User: The target is a MoxR-like ATPase from Bacteroidota.

Target sequence: MVSKIIVEQHLLKYIAELIVATRSNRFLYLGASPRASISILKASKAFAAMAGRDFVTPEDIKRAVTPVLHHRVIVTPEREMEGVTSKQIINQIIETVEIPR

Starting minibinder: MTPEERVEARVRRLRRLARRIAAVAEEDPERALRRLERVLAAADGHLTQAVRQGFSNRLIALIFEVRTEVVDAMDETEAIIRRRRGAQ

Folding the sequences together gives this model.
Amino acid sequence: MVSKIIVEQHLLKYIAELIVATRSNRFLYLGASPRASISILKASKAFAAMAGRDFVTPEDIKRAVTPVLHHRVIVTPEREMEGVTSKQIINQIIETVEIPR
Amino acid sequence: MTPEERVEARVRRLRRLARRIAAVAEEDPERALRRLERVLAAADGHLTQAVRQGFSNRLIALIFEVRTEVVDAMDETEAIIRRRRGAQ
Repeated sequence: MVSKIIVEQHLLKYIAELIVATRSNRFLYLGASPRASISILKASKAFAAMAGRDFVTPEDIKRAVTPVLHHRVIVTPEREMEGVTSKQIINQIIETVEIPR
Repeated sequence: MTPEERVEARVRRLRRLARRIAAVAEEDPERALRRLERVLAAADGHLTQAVRQGFSNRLIALIFEVRTEVVDAMDETEAIIRRRRGAQ
């Protein structure tokens, strides 16, 4: 059952840091909504369950972030005209935000 | 009280408020939903502050739990609204 899958506190902090990063990123006009972090958590648990694990890993979270977020953030008009996509910005955020200890 | 302790107290109050709103949501689910949206926004502001000020993992996890409870209550309240509309 997905709801019984363990998520350690430092991984909850990681999800929170990713969401906060979308809100302070200068290439995004509108960052992730409050609901987005819950969606990432649920998708992460689903990836863990599909792998036969009862715990979430950082890789589960990384896999969940882009599919959940790319429709829920808005790129600035300037960067959109330059061909920058929301997926590119989200991937850059994933590469930049460190996993908390 | 430290700033972290102040935030924790506010977050726990938001949890209690959300539970009270949810307990009477059937009486006026549209009003309950609007109130829960405001609670979620407030809890989200505390999450942002906790991340930026480097508050403890325990507090961040508490805020995440409260936000999850609020979203679950909102989903249940939406279900009430849909059932009433579908019954007409």

All structures and outcomes here are computed predictions, not laboratory measurements.

What happens in the first round, when the binder changes aspartate 44 to tryptophan, leucine 47 to tryptophan and phenylalanine 64 to methionine?

Reply: Affinity is expected to fall sharply. In the starting binder, Asp44 forms a salt bridge with target Arg23, Leu47 rests on target Ala16, and Phe64 sits among target Leu12, Ile15, Ser37, Ile38 and Leu41. The variant cannot be placed reliably, so its contacts are unknown.

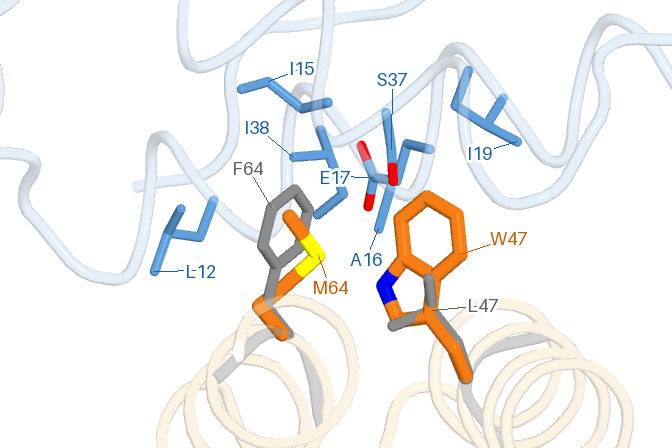
Phenylalanine 64 to methionine and leucine 47 to tryptophan, overlaid on the earlier pose, with old side chains gray, new ones orange and target residues, including Leu12, Ala16 and Ile38, blue. Each close-up shows one of several predicted models, with close polar atoms joined by dashes; the text follows the consensus of the predictions, so the two can differ.

User: What about leucine 40 to alanine, arginine 52 to tryptophan and aspartate 72 to serine?

Reply: These are expected to reduce affinity greatly. On the binder's second helix, Ala40 loses leucine's contact with target Pro34, while Trp52 meets target Val20 as arginine does. Ser72 gives up a marginal contact with target Lys42, and binder Phe64 leaves target Ile38. Thinner nonpolar packing may be responsible.

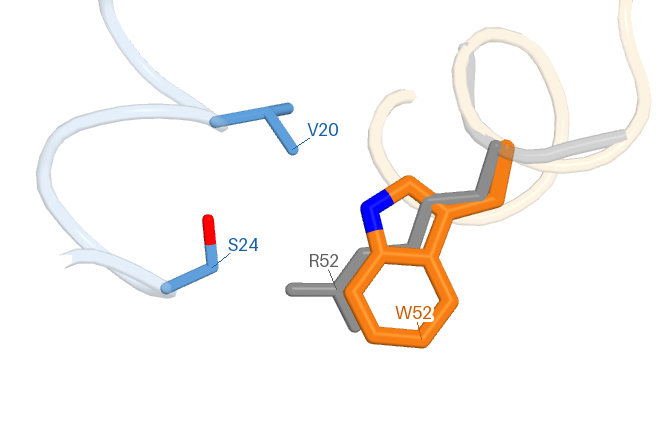
Arginine 52 to tryptophan, beside target Val20 and Ser24.

User: And leucine 40 to phenylalanine, valine 51 to alanine and phenylalanine 64 to tyrosine?

Reply: A large loss of affinity is predicted, with no dependable bound arrangement. Binder Val51 normally covers target Ala16, Glu17 and Val20. Alanine may be too small for that, and tyrosine may push a hydroxyl into a mostly nonpolar patch.

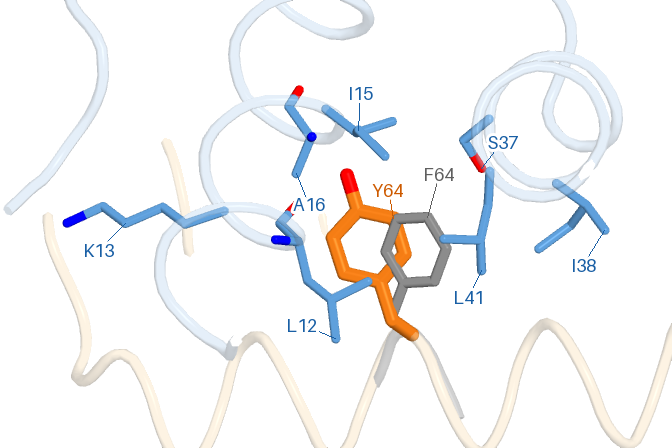
Phenylalanine 64 to tyrosine, overlaid on the earlier pose near target Leu12, Ile15 and Ile38.

User: How do arginine 15 to glutamine and isoleucine 60 to valine fare?

Reply: They are expected to enhance affinity, and this variant becomes the parent sequence. Binder position 15, on the first helix, has no lasting target contact either way. Val60, on the third, keeps isoleucine's contact with target Lys13. That lysine gains hydrogen bonds with binder Asn57 and the Phe55 backbone, and Asn57 also meets target His10, although binder Phe64 loses target Ile38. The smaller valine may let its neighbours settle closer, but neither substitution is tested alone.

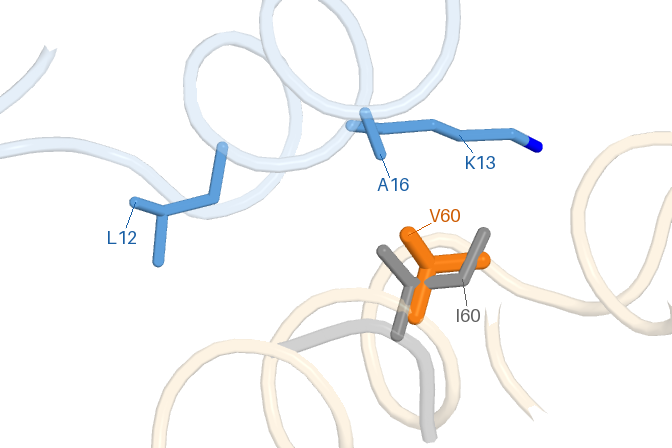
Isoleucine 60 to valine, with target Leu12, Lys13 and Ala16.

User: What follows from glutamine 53 to arginine, arginine 58 to histidine and valine 60 to leucine?

Reply: Expected affinity drops steeply. Binder position 53 stays off the interface, 58 still grazes target Gln9, and Leu60 still meets target Lys13. However, the Phe55 backbone loses its bond to that lysine, and binder Asn57 loses target His10 and Arg101, suggesting a shift around the binder's loop.

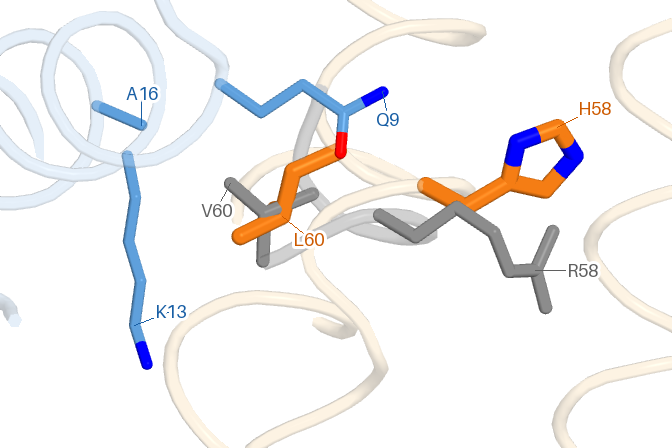
Valine 60 to leucine and arginine 58 to histidine, near target Gln9 and Lys13.

User: Suppose glutamine 53 to arginine comes with phenylalanine 55 to glutamate and threonine 68 to tryptophan?

Reply: That combination is expected to enhance affinity and is carried forward. Where binder Thr68 reaches only target Ile38, the larger Trp68 also covers Leu41, and binder Phe64 regains Ile38. Arg53 makes no stable contact, and Glu55 keeps the backbone bond to target Lys13, though binder Asn57 loses its own. Added nonpolar burial is a plausible reason for the gain.

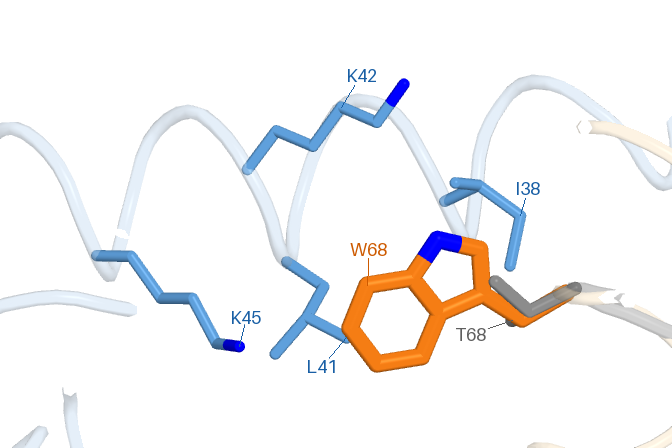
Threonine 68 to tryptophan, with target Ile38, Leu41 and Lys42.

User: What of glutamate 65 to isoleucine and glutamate 78 to valine?

Reply: Much weaker binding is predicted, and the variant's placement is uncertain. In the parent sequence, Glu65 lies against target Leu12 and Glu78 pairs with target Arg35. Valine cannot form that salt bridge, and two beta-branched residues may also strain the third helix.

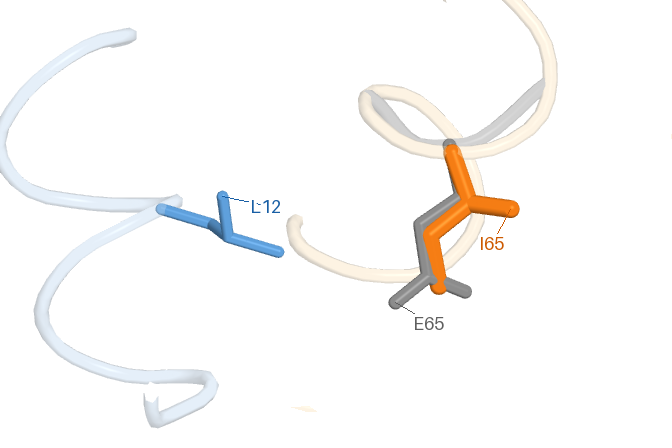
Glutamate 65 to isoleucine, overlaid on the earlier pose beside target Leu12.

User: How about leucine 47 to isoleucine, alanine 61 to lysine and aspartate 75 to glutamate?

Reply: This round is expected to reduce affinity severely, and no trustworthy complex emerges. Beforehand, binder Leu47 touches target Ala16, Ala61 fits against target Gln9 and Leu12, and Asp75 pairs with target Arg35. Lysine is the most drastic substitution, but the two conservative ones could matter too.

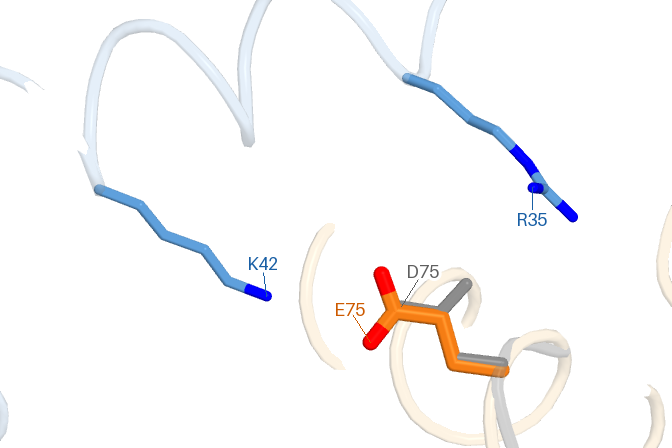
Aspartate 75 to glutamate, overlaid on the earlier pose near target Arg35 and Lys42.

User: And asparagine 57 to glutamine, arginine 58 to asparagine, phenylalanine 64 to leucine and arginine 67 to phenylalanine?

Reply: Predicted affinity is far lower. Of the target patch under binder Phe64, Leu64 retains only Leu12. Phe67 rests on target Pro34 but lacks arginine's hydrogen bonds to that residue's backbone and to Ser37. Gln57 and Asn58 form hydrogen bonds with the target's Arg101 backbone and Gln9 respectively, which apparently cannot offset the losses.

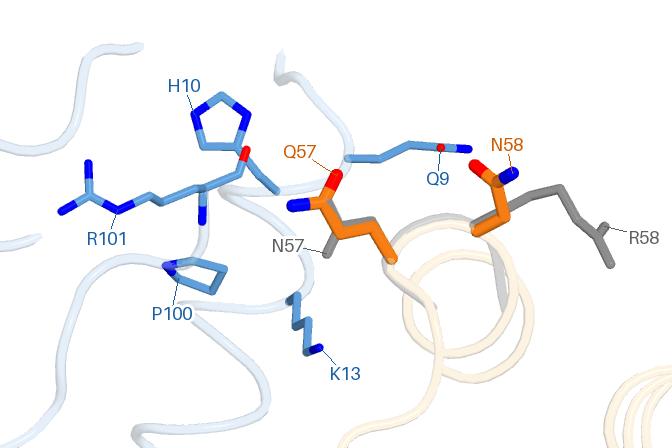
Asparagine 57 to glutamine and arginine 58 to asparagine, near target Gln9, His10 and Arg101.

User: What do arginine 58 to histidine, phenylalanine 64 to isoleucine and aspartate 72 to tyrosine do?

Reply: They are expected to reduce affinity sharply, leaving no credible pose. In the parent sequence, Arg58 lies against target Gln9 and Asp72 only brushes target Lys42. Phe64 has the most contact to lose, and isoleucine probably cannot fill the ring's space.

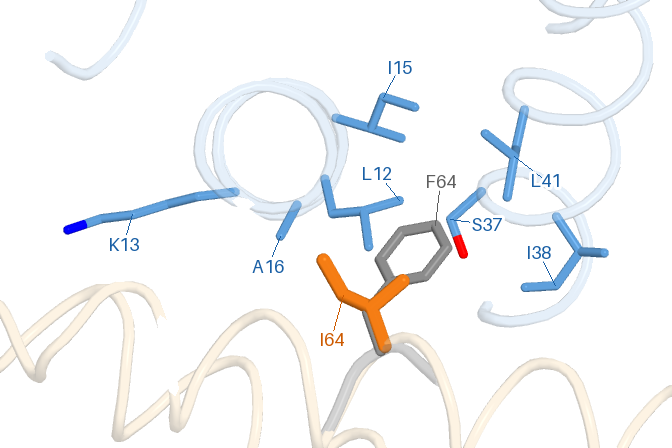
Phenylalanine 64 to isoleucine, overlaid on the earlier pose among target Leu12, Ile15 and Leu41.

User: What about glutamate 55 to glutamine, glutamate 65 to aspartate, valine 71 to isoleucine and glutamate 78 to lysine?

Reply: A steep fall in affinity is expected, and the new contacts cannot be trusted. The original residues meet target Lys13, Leu12, Ile38 and Arg35, in that order. Lys78 could turn a salt bridge with that arginine into repulsion.

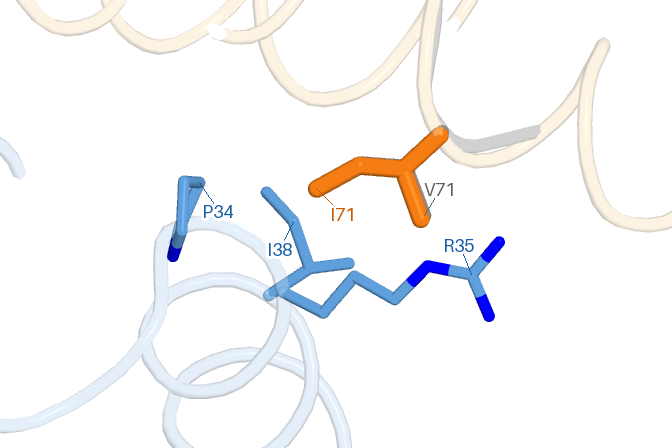
Valine 71 to isoleucine, overlaid on the earlier pose near target Pro34, Arg35 and Ile38.

User: How does the binder fare with glutamate 55 to phenylalanine, valine 60 to isoleucine, arginine 67 to methionine and tryptophan 68 to aspartate?

Reply: Enhanced affinity is expected, making this the parent sequence. Met67 lies against target Ile38, giving up arginine's hydrogen bonds but removing a positive charge near target Arg23. Asp68 trades tryptophan's packing for a salt bridge with target Lys42.

The other two substitutions restore starting residues: Phe55 loses the backbone bond to target Lys13, while Ile60 touches both that lysine and target Leu12. Binder Phe64 gains target Ala16 and loses Leu41. A better charge match to this basic surface may explain the improvement, though no substitution is isolated.

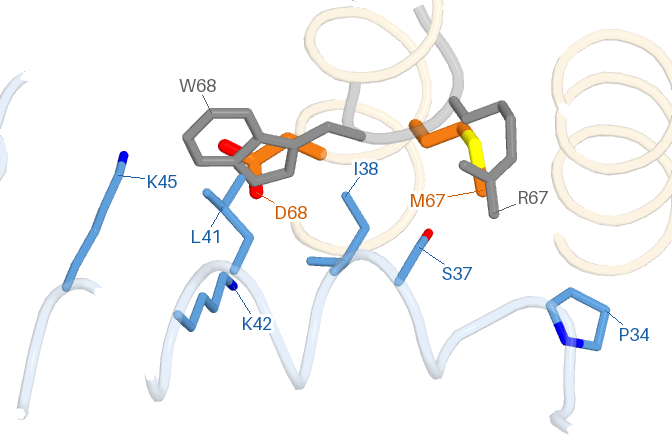
Arginine 67 to methionine and tryptophan 68 to aspartate, with target Pro34, Ile38 and Lys42.

User: And leucine 40 to isoleucine, alanine 61 to glutamine and aspartate 68 to phenylalanine?

Reply: Affinity is expected to stay about level, so the parent sequence stands. Ile40 keeps target Pro34 but loses Arg35, and Gln61 adds a hydrogen bond to target Gln9. Phe68 replaces the salt bridge with packing against target Ile38, Leu41 and Lys42, suggesting that this spot accepts either a ring or a matching charge.

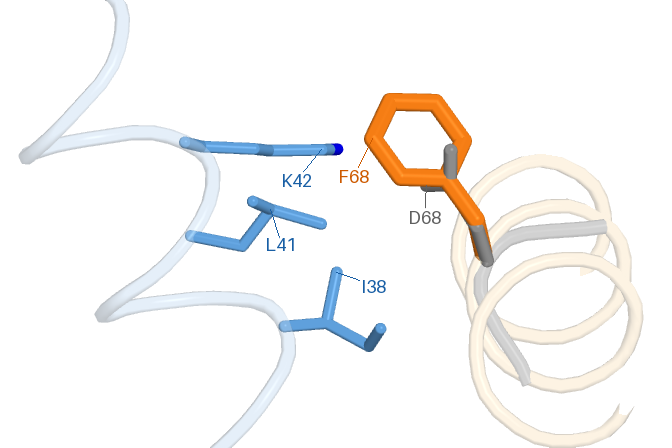
Aspartate 68 to phenylalanine, beside target Ile38, Leu41 and Lys42.

User: What comes of aspartate 44 to glutamate, leucine 47 to arginine, alanine 61 to leucine and phenylalanine 64 to proline?

Reply: The prediction is greatly reduced affinity, without a reliable complex. Proline removes the ring that fills the target's nonpolar patch and probably distorts the third helix. Arg47 also brings a charge to where leucine meets target Ala16.

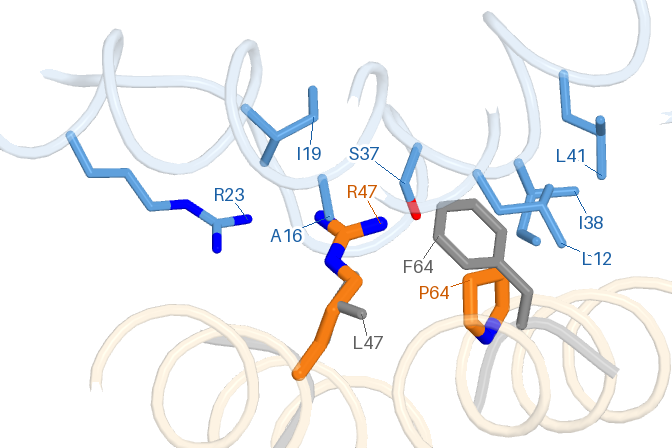
Phenylalanine 64 to proline and leucine 47 to arginine, overlaid on the earlier pose near target Ala16, Arg23 and Ile38.

User: How about arginine 52 to lysine, isoleucine 60 to alanine, aspartate 68 to glutamate and aspartate 72 to glutamate?

Reply: These are expected to reduce affinity. Both binder aspartates pair with target Lys42, and neither glutamate does: Glu68 lies against target Ile38, and Glu72 has no stable partner. Ala60 loses target Leu12, while Lys52 keeps target Val20. Side-chain length seems to matter even when charge is preserved.

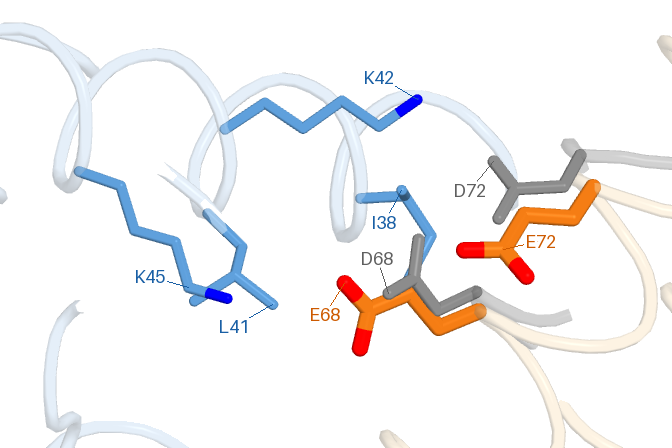
Aspartate 68 to glutamate and aspartate 72 to glutamate, near target Ile38 and Lys42.

User: What happens with leucine 40 to glutamine, alanine 41 to serine and aspartate 75 to glutamate?

Reply: Little change in affinity is predicted, and the parent sequence is kept. Gln40 loses target Arg35 but hydrogen bonds to the backbone of target Pro34, which binder position 41 still only skims. Glu75 switches its salt bridge from target Arg35 to Lys42, while binder Asp68 loses that lysine. The exchanges appear to cancel.

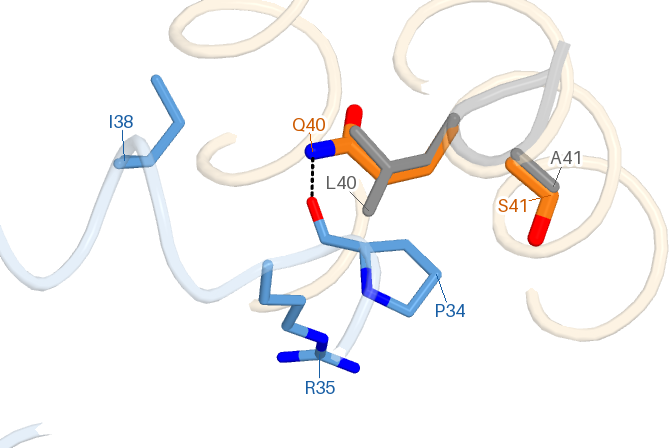
Leucine 40 to glutamine and alanine 41 to serine, beside target Pro34 and Arg35.

User: And asparagine 57 to tyrosine, arginine 58 to leucine and valine 71 to aspartate?

Reply: Reduced affinity is expected. Tyr57 extends from target Gln9 to His10, Lys13 and Arg101, and Leu58 sits more firmly on Gln9. Asp71 stays against target Ile38 and adds salt bridges with target Arg35 and Lys42. These richer contacts do not explain the result, though putting a charge against isoleucine may be costly.

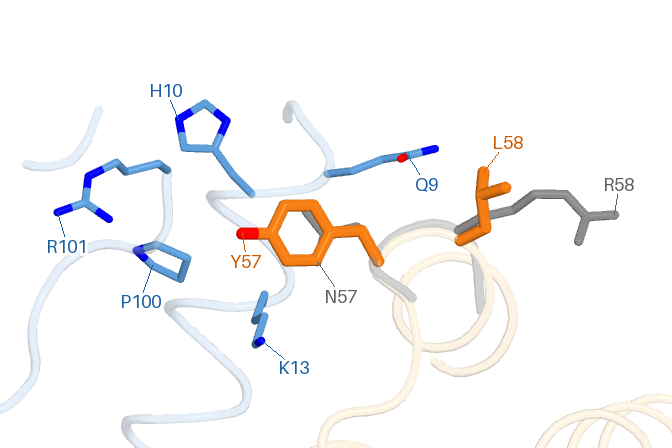
Asparagine 57 to tyrosine and arginine 58 to leucine, with target Gln9, His10, Lys13 and Arg101.

User: Which design is best overall, and what does this target want from a binder?

Reply: The best is the parent sequence from round twelve: MTPEERVEARVRRLQRLARRIAAVAEEDPERALRRLERVLAAADGHLTQAVRRGFSNRLIALIFEVMDEVVDAMDETEAIIRRRRGAQ

Its predicted affinity is far above the start's. It carries arginine 15 to glutamine, glutamine 53 to arginine, arginine 67 to methionine and threonine 68 to aspartate, of which only the last two consistently touch the target.

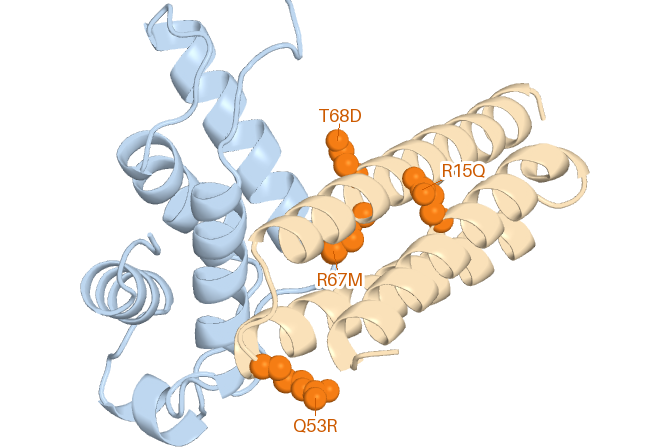
The final complex, with the target pale blue, the binder pale orange and side chains that differ from the start as orange spheres.

The predictions favor a nonpolar centre built around binder Phe64, against target Leu12, Ile15, Ala16 and Ile38. Every replacement of it fares far worse, although always alongside other substitutions. Binder Ile60, Met67 and Val71 extend this surface, while Leu47, Thr48, Val51 and Arg52 on the second helix cover target Ala16 and Val20.

Around that centre, they favor acidic binder residues facing the target's positive charges: Asp44 for Arg23, Asp68 and Asp72 for Lys42, and Asp75 and Glu78 for Arg35. There is some latitude, since binder position 68 also accommodates an aromatic ring, and position 40 isoleucine or glutamine.

With the caution that substitutions come in groups, the predictions argue against shrinking binder positions 40, 51 or 60 to alanine, lengthening both aspartates at 68 and 72, placing positive charge near target Arg23 or Arg35, and putting proline or charged residues into the nonpolar centre.